# Substitutions in a minibinder against a MarR family regulator

The target is a DNA-binding transcriptional regulator of the MarR family from Paenibacillus.

Target sequence: MTSSYAERFQKAITTTNRKIGAMVSHSLNGLTGPQCYLLKLIADEKRATASILADQMEVKPSAITVMLDRLVQNGFVSRMPDANDRRVTLLQLTDKGTEALAKMRTNYTSVLDQLLQQLGENEIERFVQSFEYIAAAAVKLNDHISQNPYKG

Starting binder sequence: ETIFDGMTPEEAREFLRLVDAVFRLFAAQNLPAILYDDDDPPVRRILRLLVRYEAEGEEFLERQ

This is the structural model for those sequences.
């Protein structure tokens, strides 16, 4: 295995990852990247509040509230009082917010599917299996290096 | 007190454009960890830091 193959592989992986990222980034519906990530955090949190998000981000609640106000204003997030404690304001994604997050996930999968379809039907399976084998080998090699700190 | 203290509004807007650009570039390289609850603490910490910068910057700009 010469440097020619390693260089070709490294270049192909780098190019592929950059272009996938670029294609997915174009589908953010006018949201900034941080706003999209905040939607994910709200969706993942069982009882999302401004205080919980502020603690996670290590900022004042007032800073998160400004960002949340914009998401509410644009129709991605809604606020509602907690039925059991009216002092608590819960955050939820609207249908629009849920669809935006789902689109990011399906766009990623769709881009991958379209790229794989450039291969012949039988070649997709072989490619994916070969790449999975390399991924497993990379994990194994990394574990070996971590267990032998004195080896350069 | 935030890193925006002392900036003009134009400087803060330029920094926020950079934050968004950095997030998009970083997210492109780490999409599975971002989209599907992959526990990678360094990646998660960076994403949260970028959200923190946007939140603080937006609040700063509202006060101007």
């Amino acid at each position: 295995m010469t440097s020619s193959y390693a260089e070709r592989f490294q270049k192909a992986i780098t190019t592929t990852n950059r272009k996938i990222g670029a294609m997915v980034s174009h589908s953010l519906n006018g949201l900034t990247g941080p706003q999209c990530y905040l939607l994910k955090l709200i969706a993942d949190e069982k009882r999302a509040t401004a205080s919980i998000l502020a603690d996670q981000m290590e900022v004042k609640p007032s800073a998160i509230t400004v960002m949340l106000d914009r998401l509410v204003q644009n129709g991605f997030v809604s606020r509602m009082p907690d039925a059991n404690d009216r002092r608590v304001t819960l955050l939820q994604l609207t249908d629009k917010g849920t669809e935006a997050l789902a689109k990011m996930r399906t766009n990623y999968t769709s881009v991958l599917d379209q790229l794989l379809q450039q291969l012949g039907e039988n070649e997709i399976e072989r490619f994916v299996q070969s790449f999975e084998y390399i991924a497993a080998a990379a994990v194994k090699l990394n574990d070996h290096i971590s267990q032998n700190p004195y080896k350069g | 007190e935030t890193i925006f203290d002392g900036m003009t509004p134009e400087e803060a807007r330029e920094f926020l454009r950079l934050v968004d650009a950095v997030f998009r570039l970083f997210a492109a390289q780490n999409l599975p960890a971002i989209l599907y609850d992959d526990d990678d603490p360094p990646v998660r910490r960076i994403l949260r830091l970028l959200v923190r910068y946007e939140a603080e910057g937006e609040e700063f700009l509202e006060r101007q």

Every structure and binding effect described here is computed rather than measured.

## Design 1

Problem. The starting binder is the first working design. What does F23Y, in its first helix, do to binding?

Solution. F23Y is predicted to weaken binding and is dropped. Binder F23 rests against target G33, P34 and Y37, whereas tyrosine finds no lasting contact. This largely nonpolar patch probably accommodates the extra hydroxyl poorly.

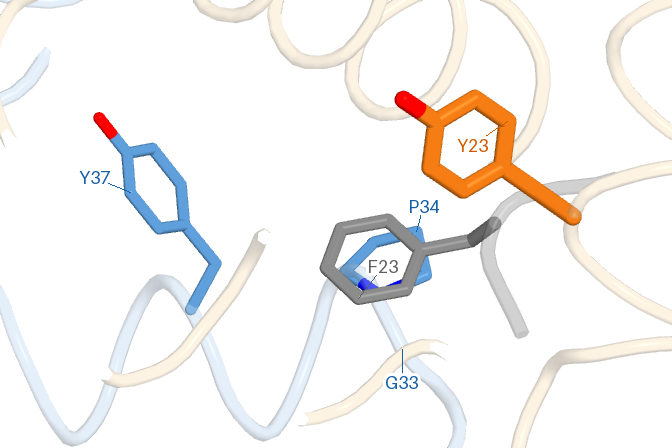
F23Y beside target G33, P34 and Y37, with the old side chain gray, the new one orange and target residues blue. Throughout, dashed lines are the polar contacts of just the one model drawn; some don't hold up in repeat predictions, and the text doesn't count them.

## Design 2

Problem. How does the binder fare with F23H/R52Y/E59F?

Solution. F23H/R52Y/E59F ranks far worse and is discarded. In the working design, F23 covers the patch around target P34, while in helix 3, R52 meets target V59 and E59 hydrogen bonds to target S62. The variant cannot be placed reliably, and no single substitution can be blamed.

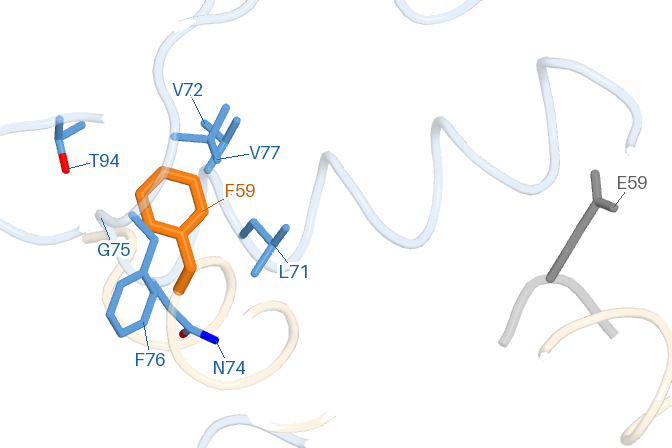
E59F, overlaid on the earlier pose, with target residues including L71, F76 and T94.

## Design 3

Problem. What follows from D37N, in the loop after binder helix 2?

Solution. D37N leaves predicted affinity about the same, so D37 stays. The aspartate lies near another negative charge, target D44. Neutral asparagine removes that pairing and hydrogen bonds to target K40, but this apparently favorable exchange brings no clear gain.

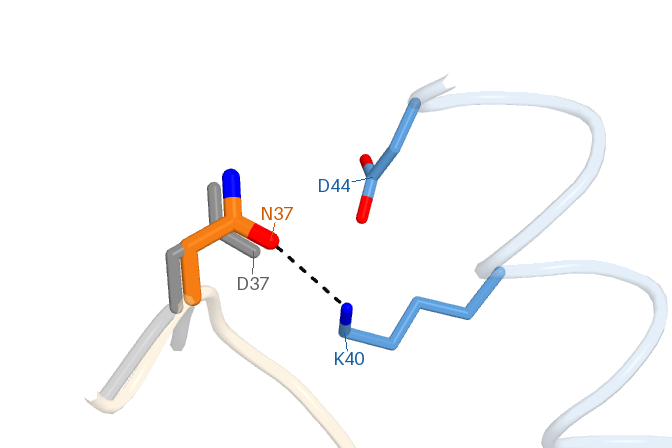
D37N with target K40 and D44.

## Design 4

Problem. V19R/P32W/E59Q alters each binder helix. Does predicted affinity rise or fall?

Solution. Predicted affinity falls with V19R/P32W/E59Q, and the set is dropped. Binder R19 only grazes target P34, W32 lies against target Y108 as proline did, and Q59 keeps the hydrogen bond to target S62. Despite gains at binder L35 and Y36, D20 loses its bond to the target G33 backbone, F23 leaves target Y37, and E62 leaves target V66. These losses may outweigh the gains.

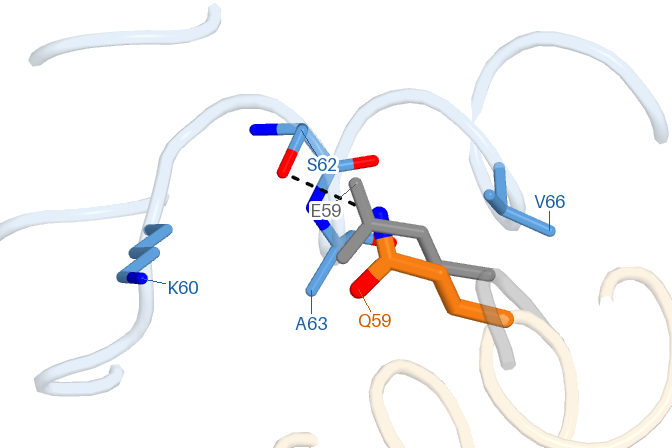
E59Q with target K60, S62, A63 and V66.

## Design 5

Problem. What is the effect of P32E/I34V/R44E, in binder helices 2 and 3?

Solution. P32E/I34V/R44E is predicted to strengthen binding and becomes the working design. Binder E32 touches target Y108 more lightly than proline did, and positions 34 and 44 still only brush the target. Nearby, binder L35 gains contact with target M104, and the Y36 backbone hydrogen bonds to target K40. Helix 2 and its loop may settle better, though the credit cannot be divided among the substitutions.

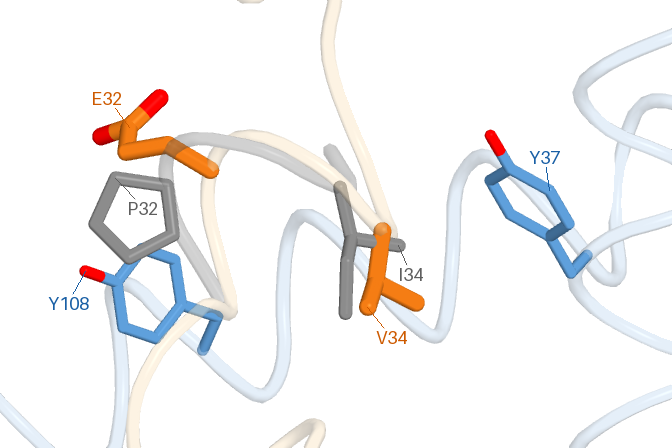
P32E and I34V with target Y37 and Y108.

## Design 6

Problem. How does the complex respond to R48Y in binder helix 3?

Solution. R48Y is predicted to destabilize it severely and is rejected. Binder R48 lies along target Q56 and M57 and hydrogen bonds to the Q56 backbone. With tyrosine, no dependable binding arrangement emerges. A rigid ring probably cannot reproduce arginine's flexible reach to that backbone.

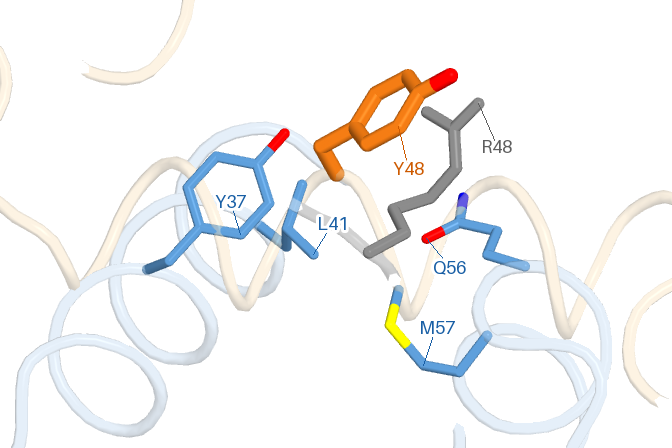
R48Y, overlaid on the earlier pose, with target Y37, L41, Q56 and M57.

## Design 7

Problem. Is A33L/E44D/A55G expected to help or hurt?

Solution. A33L/E44D/A55G is expected to hurt greatly and is not kept. Binder A33 and E44 hardly reach the target, but A55, in helix 3, nestles against target A63, I64 and M67. Glycine removes that methyl group and tends to loosen helices. It is a plausible cause, but it is not tested alone, and the variant's placement is uncertain.

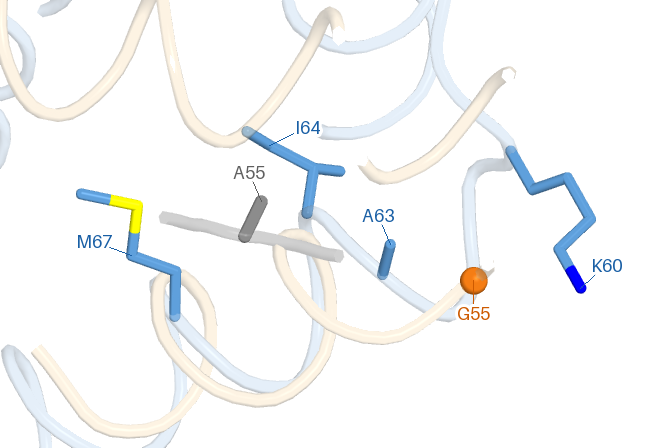
A55G, overlaid on the earlier pose, with target K60, A63, I64 and M67.

## Design 8

Problem. L50I exchanges one isomer for another in binder helix 3. How does it rank?

Solution. L50I ranks far worse, so leucine stays. Both residues merely skim target P34, although binder Y36 loses its packing against target Y108. The contacts hardly explain so large a drop. Isoleucine branches closer to the backbone and may disturb the binder's own packing.

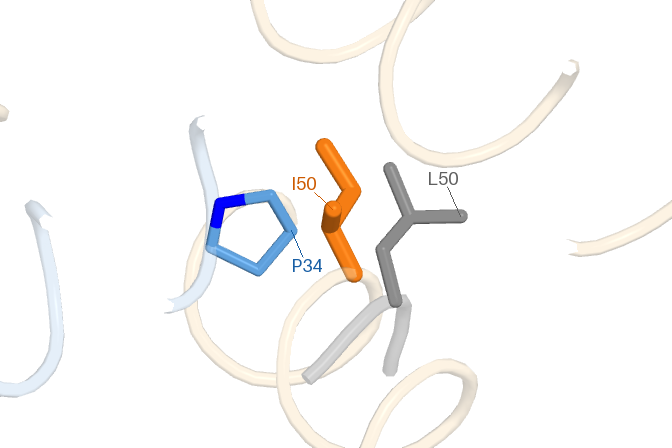
L50I with target P34.

## Design 9

Problem. What happens with G6S/E32P/V34I, which alters an early loop and restores two starting residues?

Solution. G6S/E32P/V34I makes predicted affinity fall sharply and is discarded. Binder G6 has no stable target contact, E32 grazes target Y108, and V34 grazes target Y37 and K40. Such light contacts do not explain why the variant lacks a reliable pose. An effect on the binder's conformation is possible.

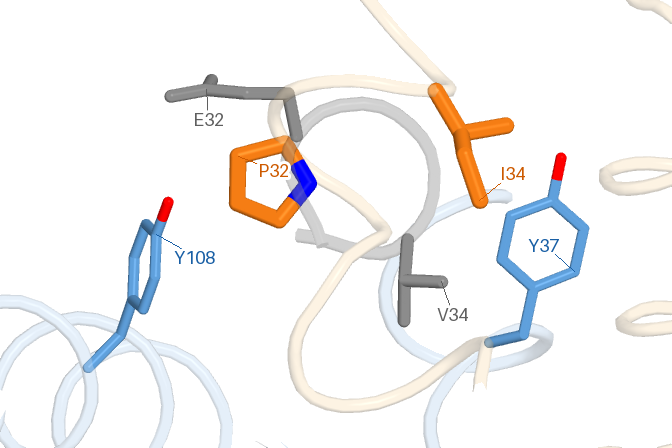
V34I and E32P, overlaid on the earlier pose, with target Y37 and Y108.

## Design 10

Problem. How does R24E/A28F/R63M compare with the working design?

Solution. R24E/A28F/R63M ranks worse and is set aside. In binder helix 1, R24 hydrogen bonds to the backbone of target S25 and L31, whereas E24 bonds to S25 and touches G21. Binder F28 reaches target V24, M104 and Y108, and M63 removes a positive charge near target K60. However, the backbones of binder L35 and Y36 lose their bonds to target R105 and K40, and L35 leaves target Y108. The new packing may come at the expense of existing contacts.

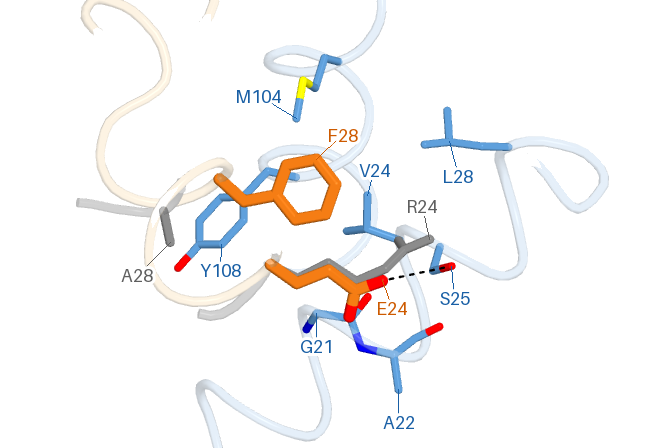
R24E and A28F, with the old binder overlaid on the new pose, near target G21, V24, S25, M104 and Y108.

## Design 11

Problem. What does A33Q do in binder helix 2?

Solution. A33Q is predicted to weaken binding, and alanine is retained. Either residue makes only marginal contact with target Y37 and K40, but binder Y36 comes away from target Y108. The longer side chain may act indirectly, by shifting the neighboring loop.

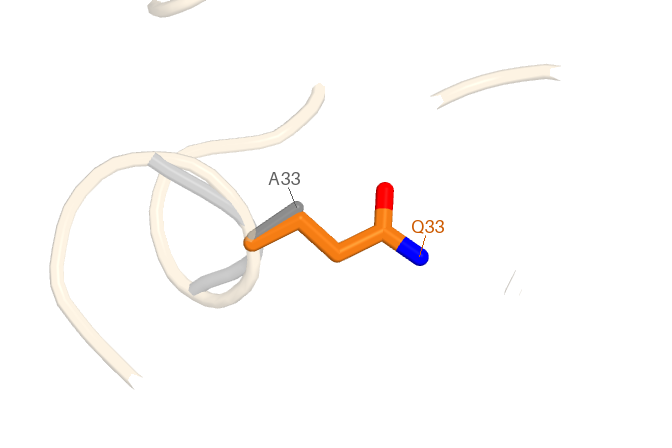
A33Q, with no target residue near enough to be drawn.

## Design 12

Problem. What is predicted for Y36E/E44I/R63H?

Solution. Y36E/E44I/R63H is predicted to destabilize the complex greatly and is rejected. Binder Y36 lies against target R105 and Y108, while E44 brushes target Y37 and R63 sits near target K60. Glutamate lacks tyrosine's broad packing surface, which makes Y36E a reasonable suspect. With three changes and no trustworthy pose, that remains an inference.

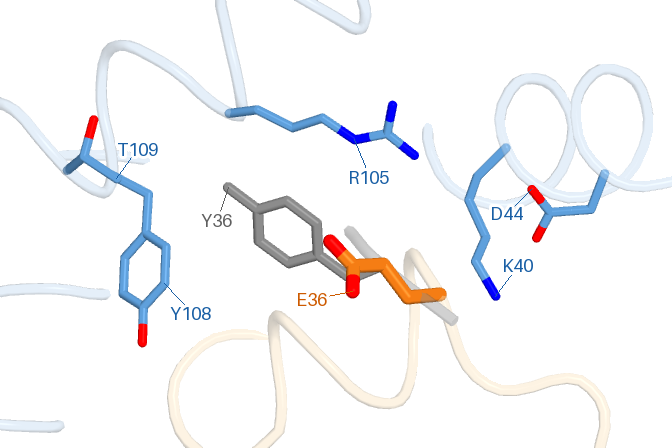
Y36E, overlaid on the earlier pose, with target K40, D44, R105 and Y108.

## Design 13

Problem. How does L31P, in binder helix 2, affect binding?

Solution. Predicted affinity falls steeply with L31P, which is dropped. Binder L31 makes hydrophobic contact with target I20 and Y108, while the proline variant has no well-defined position on the target. Proline has less reach and restricts the backbone, so it may compromise both the contact and the helix.

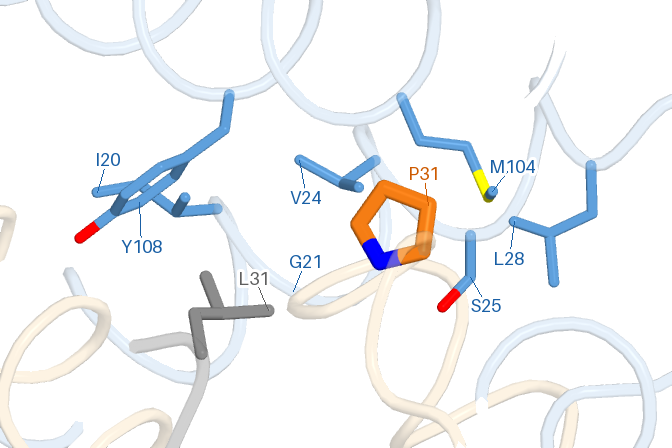
L31P, overlaid on the earlier pose, with target I20, V24, M104 and Y108.

## Design 14

Problem. What does L31I do at the same position?

Solution. L31I is predicted to stabilize the complex and joins the working design. Isoleucine keeps the contact with target Y108 but not with I20, and binder L35 also leaves Y108, so the contacts do not account for the gain. Its shape may simply fit this hydrophobic site better than leucine or proline.

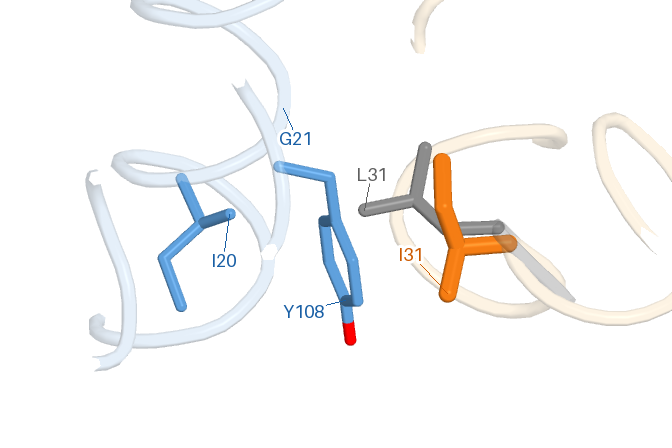
L31I with target I20, G21 and Y108.

## Design 15

Problem. How does the binder fare with F23M/Y36E/E56M?

Solution. F23M/Y36E/E56M is expected to hurt badly and is discarded. It replaces binder F23 at target G33, P34 and Y37, binder Y36 at target K40 and R105, and binder E56 at target V59. No convincing pose remains. Removing two aromatic rings may be responsible, and Y36E recurs from design 12, again without being isolated.

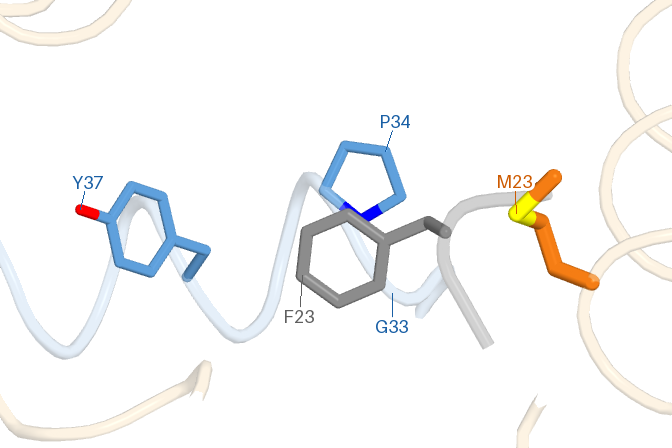
F23M, overlaid on the earlier pose, with target G33, P34 and Y37.

## Design 16

Problem. What follows from F4P, in the loop near the binder's amino terminus?

Solution. F4P ranks far worse, so phenylalanine stays. Binder F4 has no persistent target contact, so the interface does not explain why the variant cannot be placed with confidence. The ring may support the binder's fold, or proline may distort the loop.

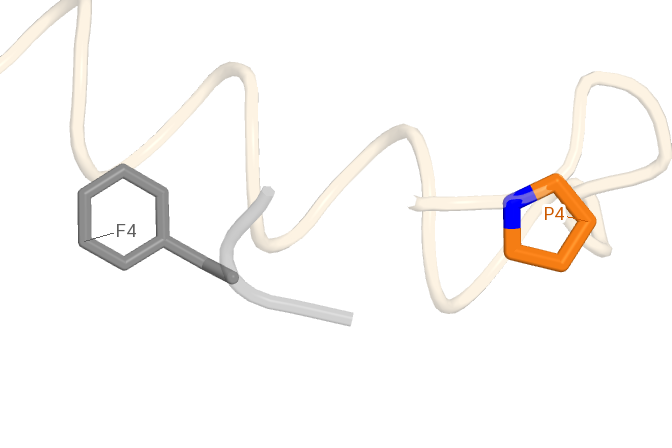
F4P, overlaid on the earlier pose, with no target residue near enough to be drawn.

## Design 17

Problem. Is Q29E/I31E/V34I expected to help or hurt?

Solution. Q29E/I31E/V34I is predicted to weaken binding greatly and is not kept. Binder Q29 skims target T14, N17 and R18, V34 is similarly peripheral, and I31 rests on target Y108. A charge at hydrophobic position 31 could be costly. However, the variant's pose is unresolved, and V34I also appears in the poorly ranked design 9.

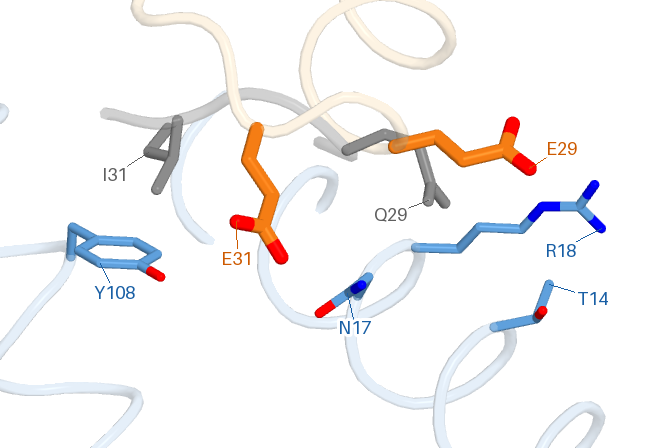
Q29E and I31E, overlaid on the earlier pose, with target T14, N17, R18 and Y108.

## Design 18

Problem. What is the effect of V22N/D38S/L50F?

Solution. Predicted affinity rises with V22N/D38S/L50F, which becomes the working design. Binder positions 22, in helix 1, and 38, in a loop, have no lasting target contact before or after, and F50 only brushes target P34, as leucine did. Direct contacts leave the gain unexplained. Together with L50I, it suggests that shape at position 50 may matter within the binder, though either other substitution could be responsible.

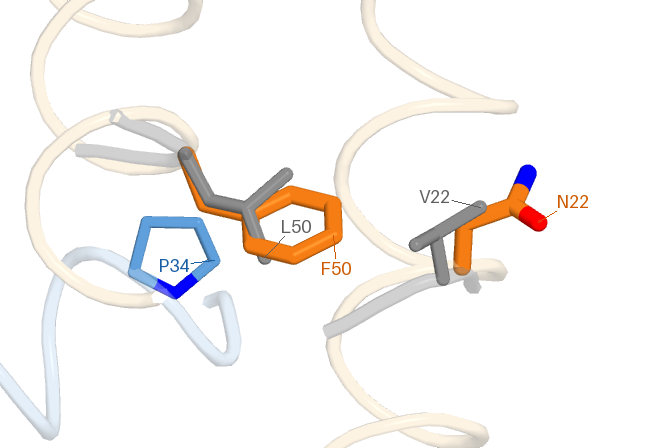
L50F and V22N with target P34.

## What the target wants from a binder

Design 18 is the best overall. It carries V22N/L31I/P32E/I34V/D38S/R44E/L50F, ranks far better than the starting binder, and has a confidently predicted interface.

Final binder sequence: ETIFDGMTPEEAREFLRLVDANFRLFAAQNIEAVLYDSDDPPVERILRLFVRYEAEGEEFLERQ

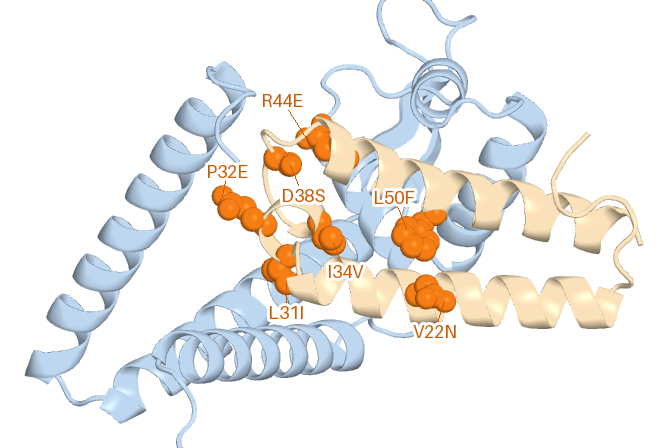
The final complex, with the target pale blue, the binder pale orange and side chains that differ from the start as orange spheres.

The predictions favor nonpolar cover for the target surface formed by G33, P34, Y37, M57 and M67, supplied by binder F23, L47 and V51. A small alanine at binder position 55 fits against target A63, I64 and M67. Around target M104, R105 and Y108, they favor binder I31 and L35, both aliphatic, and aromatic Y36.

Polar side chains border this packing. Binder D20 and R24 hydrogen bond to the target backbone at G33 and S25, binder E54 and E59 bond to target T32 and S62, and binder E58 forms a salt bridge with target R70. The long side chain of binder R48 lies along target M57. Several of these roles rest on modelled contacts alone.

In the binder, the predictions argue against tyrosine at 23 or 48, proline at 4 or 31, glutamine at 33 and isoleucine at 50. Glutamate at 31 or 36 and glycine at 55 are suspect, but are seen only in combinations. Overall, the predictions favor preserving the central contacts and adjusting the residues around them, where even a position that hardly meets the target can change the outcome considerably.